# Substitutions in a minibinder against ribosomal protein S18-alanine N-acetyltransferase

The surface covered by this 70-residue minibinder is a stretch of β-sheet bordered by helices and loops, with aromatic, aliphatic and charged side chains. It belongs to a ribosomal protein S18-alanine N-acetyltransferase from Chloroflexota. All structures and binding outcomes here were computed, not measured.

Target sequence: MELADVPQVAAIDRQSFPLPWLASSYRHELTENENAHFLVAHLGPVSRRPGQWWQDWFRPQPVRTIVGYGGYWYIMDEAHISTIAVHPDYRGQGIGERLLVAMLEHARSLGATLATLEVRVGNVVAQNLYRKYGFEEVGRRNGYYRDNGEDALLMTVAPLAKVWESMATQGADNRR

Starting binder: MSAFVAFVERRAGRPLSPEEAAELVEVDRSHPELARLLRRMLPEARSRAESDEAIRQIRQTARNFPQGRV

Predicted structure:
Amino acid sequence: MELADVPQVAAIDRQSFPLPWLASSYRHELTENENAHFLVAHLGPVSRRPGQWWQDWFRPQPVRTIVGYGGYWYIMDEAHISTIAVHPDYRGQGIGERLLVAMLEHARSLGATLATLEVRVGNVVAQNLYRKYGFEEVGRRNGYYRDNGEDALLMTVAPLAKVWESMATQGADNRR
Amino acid sequence: MSAFVAFVERRAGRPLSPEEAAELVEVDRSHPELARLLRRMLPEARSRAESDEAIRQIRQTARNFPQGRV
């Protein structure tokens, strides 16, 4: 995630969550928090002719279209998946799943040995996605979500290598 | 005094300020994963400087991240 992405990220946030983060909060985290890691799912930039890359030095860079984002914090050997969101027009295409896996891959590359998250007890679809990647319930927090008082499940994958063992078991030999 | 604040004071070898104590009570409530992580970090600290840095890092992360949204 780059600073130029923040306006679109904040717009997706406002459409996705009852208590949205501010654009200024995202900018602060990108510049000031060494433990914060954010990534985006985007469409490619505006099409360009091959072999004309030097002309881009004299033009503003094309704005990429953000279709989703995720964020996690990483401290010691633990990653905590804090947010995943997909633009409403792009939901149902596996973008959230790709963001989850990309965050787990990135966290592993930094040295993470486990990952954690909280999820609403009523969000069975998301819970099943996390179980697919080796997350297991390790706790429950009563009244965790302030919008409606819903409980959260705490889910953990440990060791983090289970994520890729789960993918291999599912026959997900993705060479691309 | 909360059990979490008492644990942190014991392991850091110092009293917490009222501001530190109030923030760590809120961390234990709304960021239990950060509270659990601080419980792991403090026994591994080899000096007061390392303990103080662990406390600072957890407080800063809790201020900057709302509750999880996945």
């Amino acid at each position: 995630m780059e600073l130029a992405d923040v306006p679109q990220v904040a717009a997706i946030d406002r459409q996705s969550f009852p208590l949205p983060w501010l654009a200024s909060s995202y900018r602060h985290e990108l510049t000031e928090n060494e433990n914060a890691h954010f990534l985006v799912a985007h469409l490619g930039p505006v099409s360009r002719r091959p072999g004309q890359w030097w002309q881009d030095w004299f033009r503003p860079q094309p704005v990429r279209t953000i279709v989703g984002y995720g964020g996690y914090w990483y401290i010691m050997d633990e990653a905590h998946i804090s947010t995943i969101a997909v633009h409403p027009d792009y939901r149902g295409q596996g973008i959230g799943e790709r963001l989850l896996v990309a965050m787990l891959e990135h966290a592993r590359s930094l040295g993470a040995t486990l990952a954690t998250l909280e999820v609403r007890v009523g969000n069975v679809v998301a819970q099943n996605l996390y179980r697919k990647y080796g997350f297991e319930e390790v706790g429950r927090r009563n009244g965790y979500y302030r919008d409606n008082g819903e409980d959260a499940l705490l889910m953990t994958v440990a060791p983090l290598a289970k994520v890729w063992e789960s993918m291999a078991t599912q026959g997900a030999d993705n060479r691309r | 005094m909360s059990a979490f604040v008492a644990f942190v004071e014991r392991r850091a070898g110092r009293p917490l300020s009222p501001e530190e104590a109030a923030e760590l009570v809120e961390v234990d409530r709304s960021h239990p994963e950060l509270a659990r992580l601080l419980r792991r970090m403090l026994p591994e600290a080899r000096s007061r400087a390392e303990s103080d840095e662990a406390i600072r890092q957890i407080r800063q992360t809790a201020r900057n991240f709302p509750q999880g949204r996945v």

The binder approached mainly through its third and fourth helices and its C-terminal tail. Each design was made from the running best, initially the starting binder, and compared with it. Substituted residues always belong to the binder.

## Design 1: Gly68 to Gln

Gly68, in the tail, hydrogen-bonded through its backbone to target Tyr144. With Gln there, the design was about level in silico and was not kept. Gln68 hydrogen-bonded to target His80 and rested against Glu118, but binder Arg69 lost its backbone bond to target Ile84. Gains and losses may have cancelled.

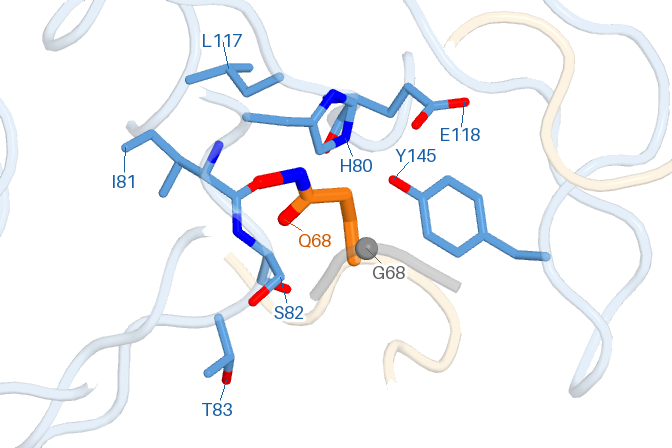
Gly68 to Gln near target His80 and Glu118, with the old residue gray, the new orange and the target's residues blue. These views use one predicted model apiece and draw its polar contacts as dashes; the text follows the consensus of the predictions, so the two can differ.

## Design 2: Phe65 to Gly, Arg69 to Pro

Phe65, on helix 4, nestled among target residues including Trp21, Phe38 and Trp73. Arg69 formed a salt bridge with target Asp13, hydrogen-bonded to Tyr26 and paired its backbone with Ser82 and Ile84.

The score showed little difference, and the starting binder stayed. The pose shifted: Gly65 made a backbone hydrogen bond to target Trp21, while Pro69 lay against target Ile84, Val119 and Tyr130. This rearrangement may have compensated for losing both large side chains.

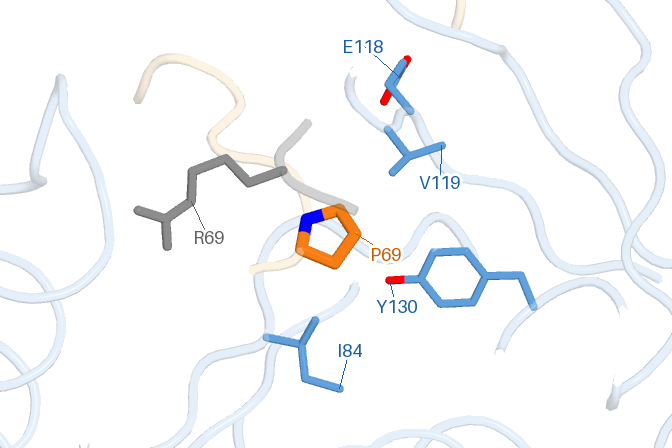
Arg69 to Pro near target Ile84, Val119 and Tyr130, with the old binder superimposed on the new pose.

## Design 3: Arg40 to Leu, Arg69 to Trp

Arg40, on helix 3, touched target Met76 and formed salt bridges with Asp77 and Glu78, while Arg69 paired with target Asp13. The design underperformed by a wide margin in silico and was dropped. No reliable binding pose emerged. Losing both charges, or crowding the tail with a rigid indole, could have been responsible.

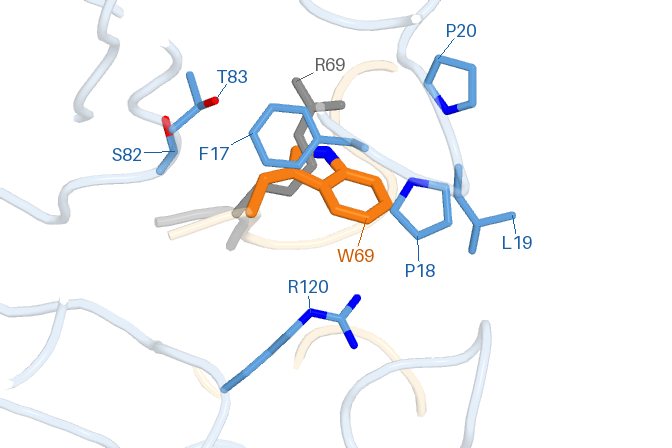
Arg69 to Trp, shown with target Phe17, Leu19, Ser82 and Thr83.

## Design 4: Glu44 to Gln, Gln57 to Asn, Asn64 to Asp

Glu44, on helix 3, only grazed target Met76. On helix 4, Gln57 contacted target Asn35 and Ile75, and Asn64 hydrogen-bonded to target Glu29.

This combination was comparable by the score and was set aside. Gln44 remained peripheral, and the shorter Asn57 scarcely reached target Asn35. Asp64 brought a negative charge close to target Glu29, perhaps offset by a new hydrogen bond to target Asn33.

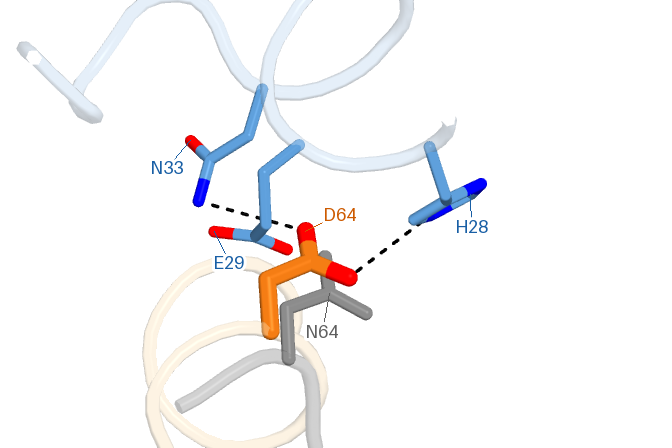
Asn64 to Asp beside target His28, Glu29 and Asn33.

## Design 5: Arg40 to Ser

This substitution tested the salt bridges from Arg40 to target Asp77 and Glu78 on their own. The design held even in silico, leaving the running best unchanged. Ser40 kept only the contact with target Met76, while binder Gln60 and Thr61 reached target His28 and Glu29, respectively. The salt bridges appeared dispensable, or at least replaceable.

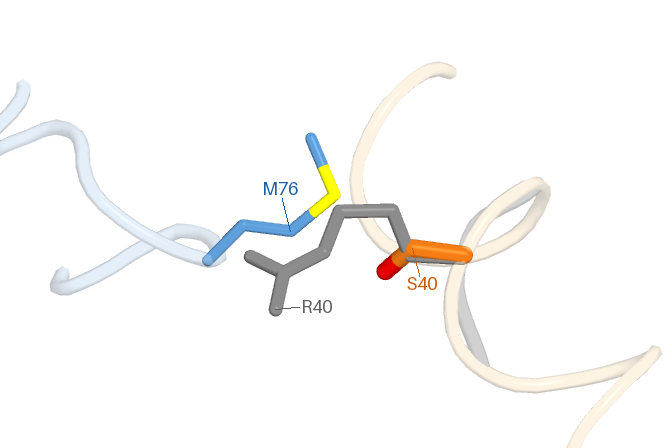
Arg40 to Ser beside target Met76, with the old binder overlaid on the new pose.

## Design 6: Val70 to Ile

The terminal Val70 sat against target Ile81 through Ile84, Leu117 and Tyr130. Ile was roughly equivalent by the score and was not adopted. It retained most of these neighbours but lost target Ile84 and Leu117, suggesting that the extra carbon added no useful packing.

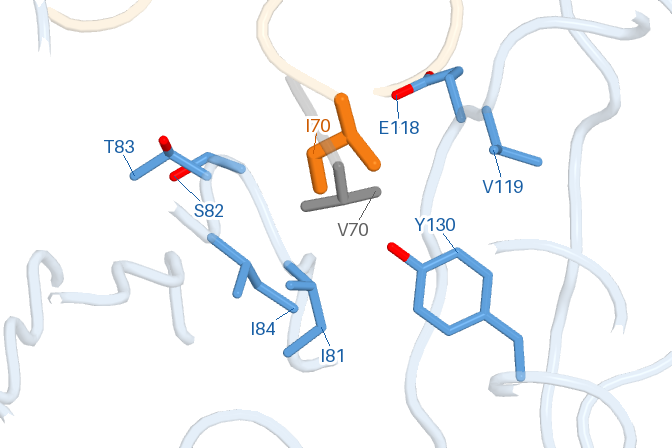
Val70 to Ile among target Ile81, Ser82, Thr83 and Tyr130.

## Design 7: Asn64 to Phe, Phe65 to Lys

Asn64 hydrogen-bonded to target Glu29, and Phe65 lay between target Trp21 and Trp73. In silico the design matched the starting binder, which remained the running best. Phe64 leaned on target Trp21, Ser25 and Glu29, whereas Lys65 found no stable partner. The new ring may have partly stood in for the old one.

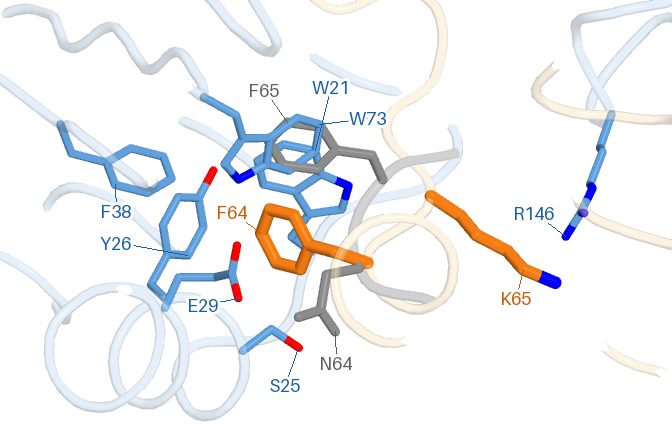
Asn64 to Phe and Phe65 to Lys near target Trp21, Glu29 and Trp73, with the old binder superimposed on the new pose.

## Design 8: Phe65 to Lys, Pro66 to Ala

Phe65 occupied the target's aromatic patch, and neighbouring Pro66 rested on target Trp21. This pair outperformed the starting binder in silico and became the running best.

Lys65 now ran along target Trp73, hydrogen-bonded to His80 and formed a salt bridge with Glu118, while Ala66 brushed target Tyr144 and Arg146. Lysine suits such a site, with a hydrocarbon stem for the ring and a charged tip for the acid. Removing proline may have let the helix end adjust, although neither substitution was tested alone.

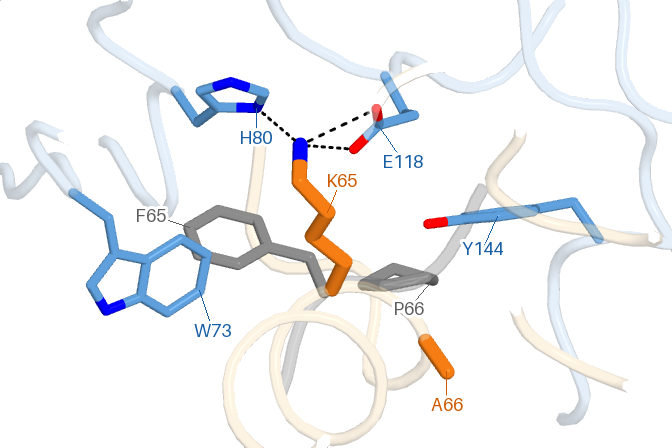
Phe65 to Lys and Pro66 to Ala near target Trp73, His80, Glu118 and Tyr144.

## Design 9: Asn64 to Val

In the new running best, Asn64 touched target Trp21 and Trp73 while still hydrogen-bonding to Glu29. The Val design was far superior by the score and was carried forward.

Val64 kept both tryptophan contacts, and binder Gln60 took over the bond to target Glu29. A small nonpolar side chain probably suited these rings better than an amide, which is costly to strip of water. As the only substitution, it could be credited with the gain.

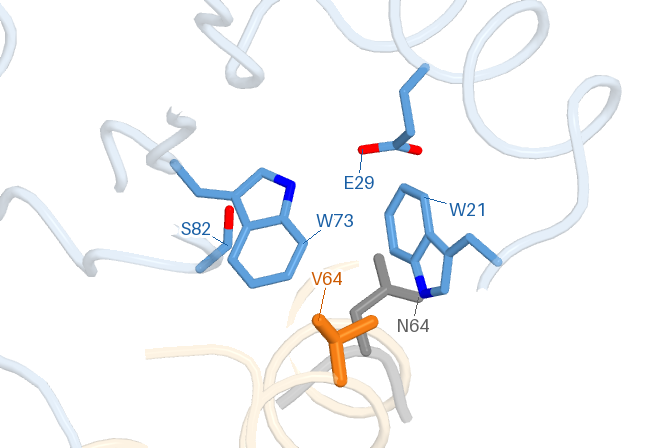
Asn64 to Val with target Trp21, Glu29 and Trp73.

## Design 10: Gln57 to Leu, Gln60 to Tyr, Thr61 to Val

Along helix 4, Gln57 contacted target Asn33 and Ile75, Gln60 hydrogen-bonded to target Glu29, and Thr61 touched target Trp73. Together the substitutions outperformed the running best in silico, and all were kept.

Leu57 settled against target Asn35 and Ile75, and Val61 stayed on Trp73. Tyr60 preserved the bond to target Glu29 while laying its ring against Trp21 and Trp73. Fuller coverage of this hydrophobic surface likely helped, though the individual contributions were not separated.

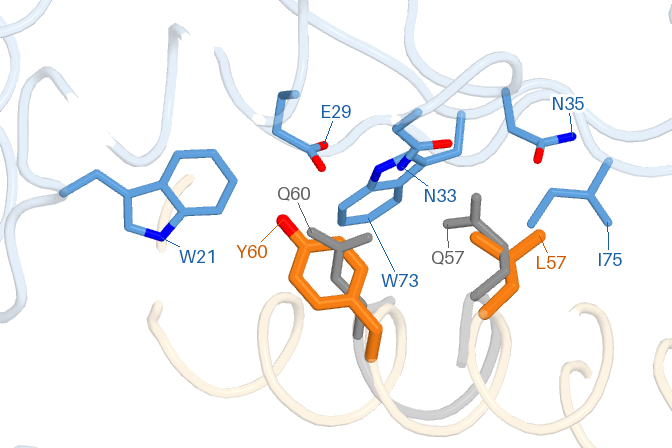
Gln57 to Leu and Gln60 to Tyr near target Trp21, Glu29, Asn35, Trp73 and Ile75.

## Design 11: Leu34 to His, Gln67 to Val

Leu34, on helix 3, made only glancing contact with target His80. Gln67, ending helix 4, touched target Leu19 and hydrogen-bonded to Trp21. The result was markedly inferior by the score and was discarded.

His34 stayed marginal, and Val67 kept the target Leu19 contact without the hydrogen bond. Binder Glu33 also lost its salt bridge to target Arg141. Either substitution could have unsettled these polar contacts.

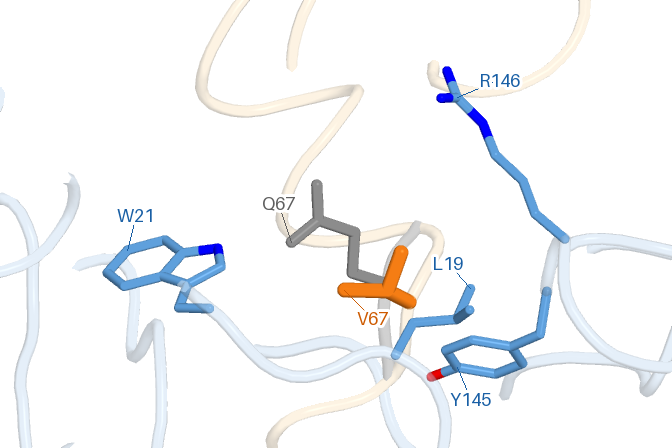
Gln67 to Val near target Leu19 and Trp21.

## Design 12: Leu37 to Arg, Leu57 to Ala, Tyr60 to Asp

Leu37, on helix 3, fitted against target Ile75, Met76, Glu78 and His80. Leu57 also covered target Ile75, and Tyr60 spanned target Trp21, Glu29 and Trp73. This design underperformed heavily in silico and was rejected.

Arg37 only skimmed target Met76 and Asp77, Ala57 lost steady contact, and Asp60 faced the like charge of target Glu29. Lost packing and repulsion probably combined.

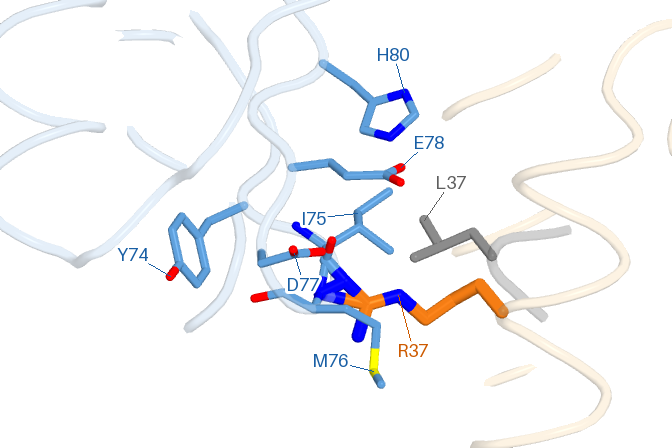
Leu37 to Arg near target Ile75, Met76, Asp77 and Glu78.

## Design 13: Tyr60 to Arg, Arg69 to Pro

Tyr60 covered target Trp21 and Trp73, while Arg69 linked the tail to target Asp13, Tyr26, Thr83 and Ile84. By the score the pair was greatly inferior, so the running best stood.

Arg60 gained a salt bridge to target Glu29 but left the tryptophans, and Pro69 touched only target Phe17. Proline had been tolerated in Design 2, where the pose shifted and it found other partners. Here it found none, though losing Tyr60 may have mattered as much.

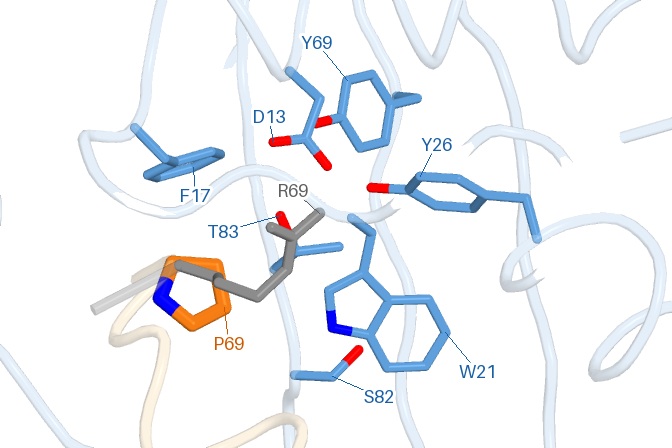
Arg69 to Pro with target Asp13, Phe17, Tyr26 and Thr83.

## Design 14: Leu57 to Met, Lys65 to Leu, Gly68 to Ala

Leu57 contacted target Asn35 and Ile75, Lys65 engaged target Trp73, His80 and Glu118, and Gly68 lay loosely near target Tyr145. The design strongly underperformed in silico and was not retained.

Met57 kept the same partners, and Ala68 pressed against target Tyr145. Leu65 still touched target Trp73, but its side chain could not bond to His80 or Glu118. That loss was a plausible cause, as was the added methyl group in the tail, where binder Arg69 lost its backbone bond to target Ile84.

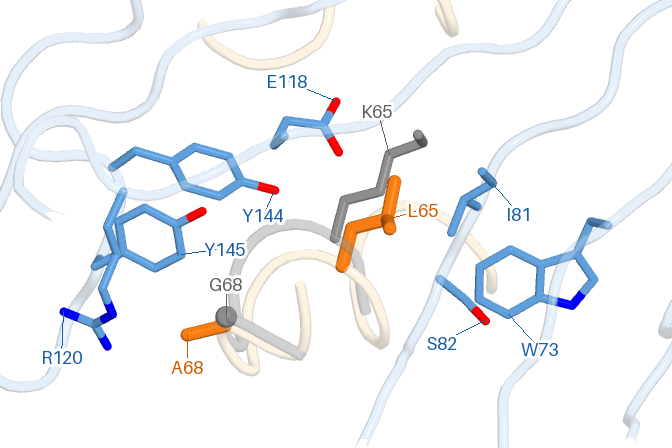
Lys65 to Leu and Gly68 to Ala near target Trp73, Glu118 and Tyr145.

## Design 15: His31 to Tyr

His31, in the loop before helix 3, rested on target Tyr144 and hydrogen-bonded to it. Tyr proved inferior by the score and was not kept. Its own contacts did not explain why, since both interactions persisted. The larger ring may have displaced nearby residues: binder Lys65 came off target Trp73, and Ala66 stopped packing against target Tyr144.

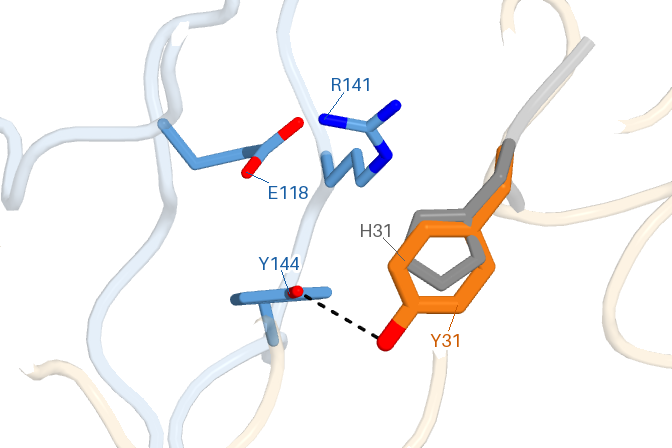
His31 to Tyr beside target Glu118, Arg141 and Tyr144.

## The resulting binder

Design 10 was the overall best, carrying Leu57, Tyr60, Val61, Val64, Lys65 and Ala66, all on helix 4. It far outperformed the starting binder in silico, with a confidently predicted interface.

Final binder: MSAFVAFVERRAGRPLSPEEAAELVEVDRSHPELARLLRRMLPEARSRAESDEAIRLIRYVARVKAQGRV

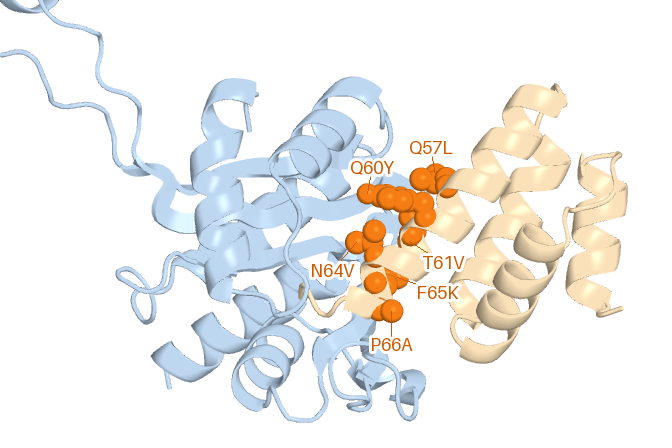
The final complex, with the target pale blue, the binder pale orange and the substituted side chains as orange spheres.

## What the predictions favor

The predictions favor a largely nonpolar helix face over target Trp21, Trp73 and Ile75. The clearest evidence is for Val at binder position 64. Leu57, Tyr60 and Val61 are supported as a group, with Tyr60 also bonding to target Glu29. Binder Leu37 extends the nonpolar cover to target Met76.

Around that face, they favor Lys65 reaching target His80 and Glu118, accompanied by Ala66, and His rather than Tyr at position 31 beside target Tyr144. In the tail, Arg69 links to target Asp13 and the strand edge, and Val70 needs no extra bulk. Binder positions 40, 68 and 70 tolerated single substitutions in the starting design, without benefit.

The predictions disfavor combinations that strip packing from positions 37, 57 and 60, or remove the polar side chains at 65, 67 or 69 without compensating contacts. Those warnings come from grouped substitutions, so the blame cannot be assigned to any one position.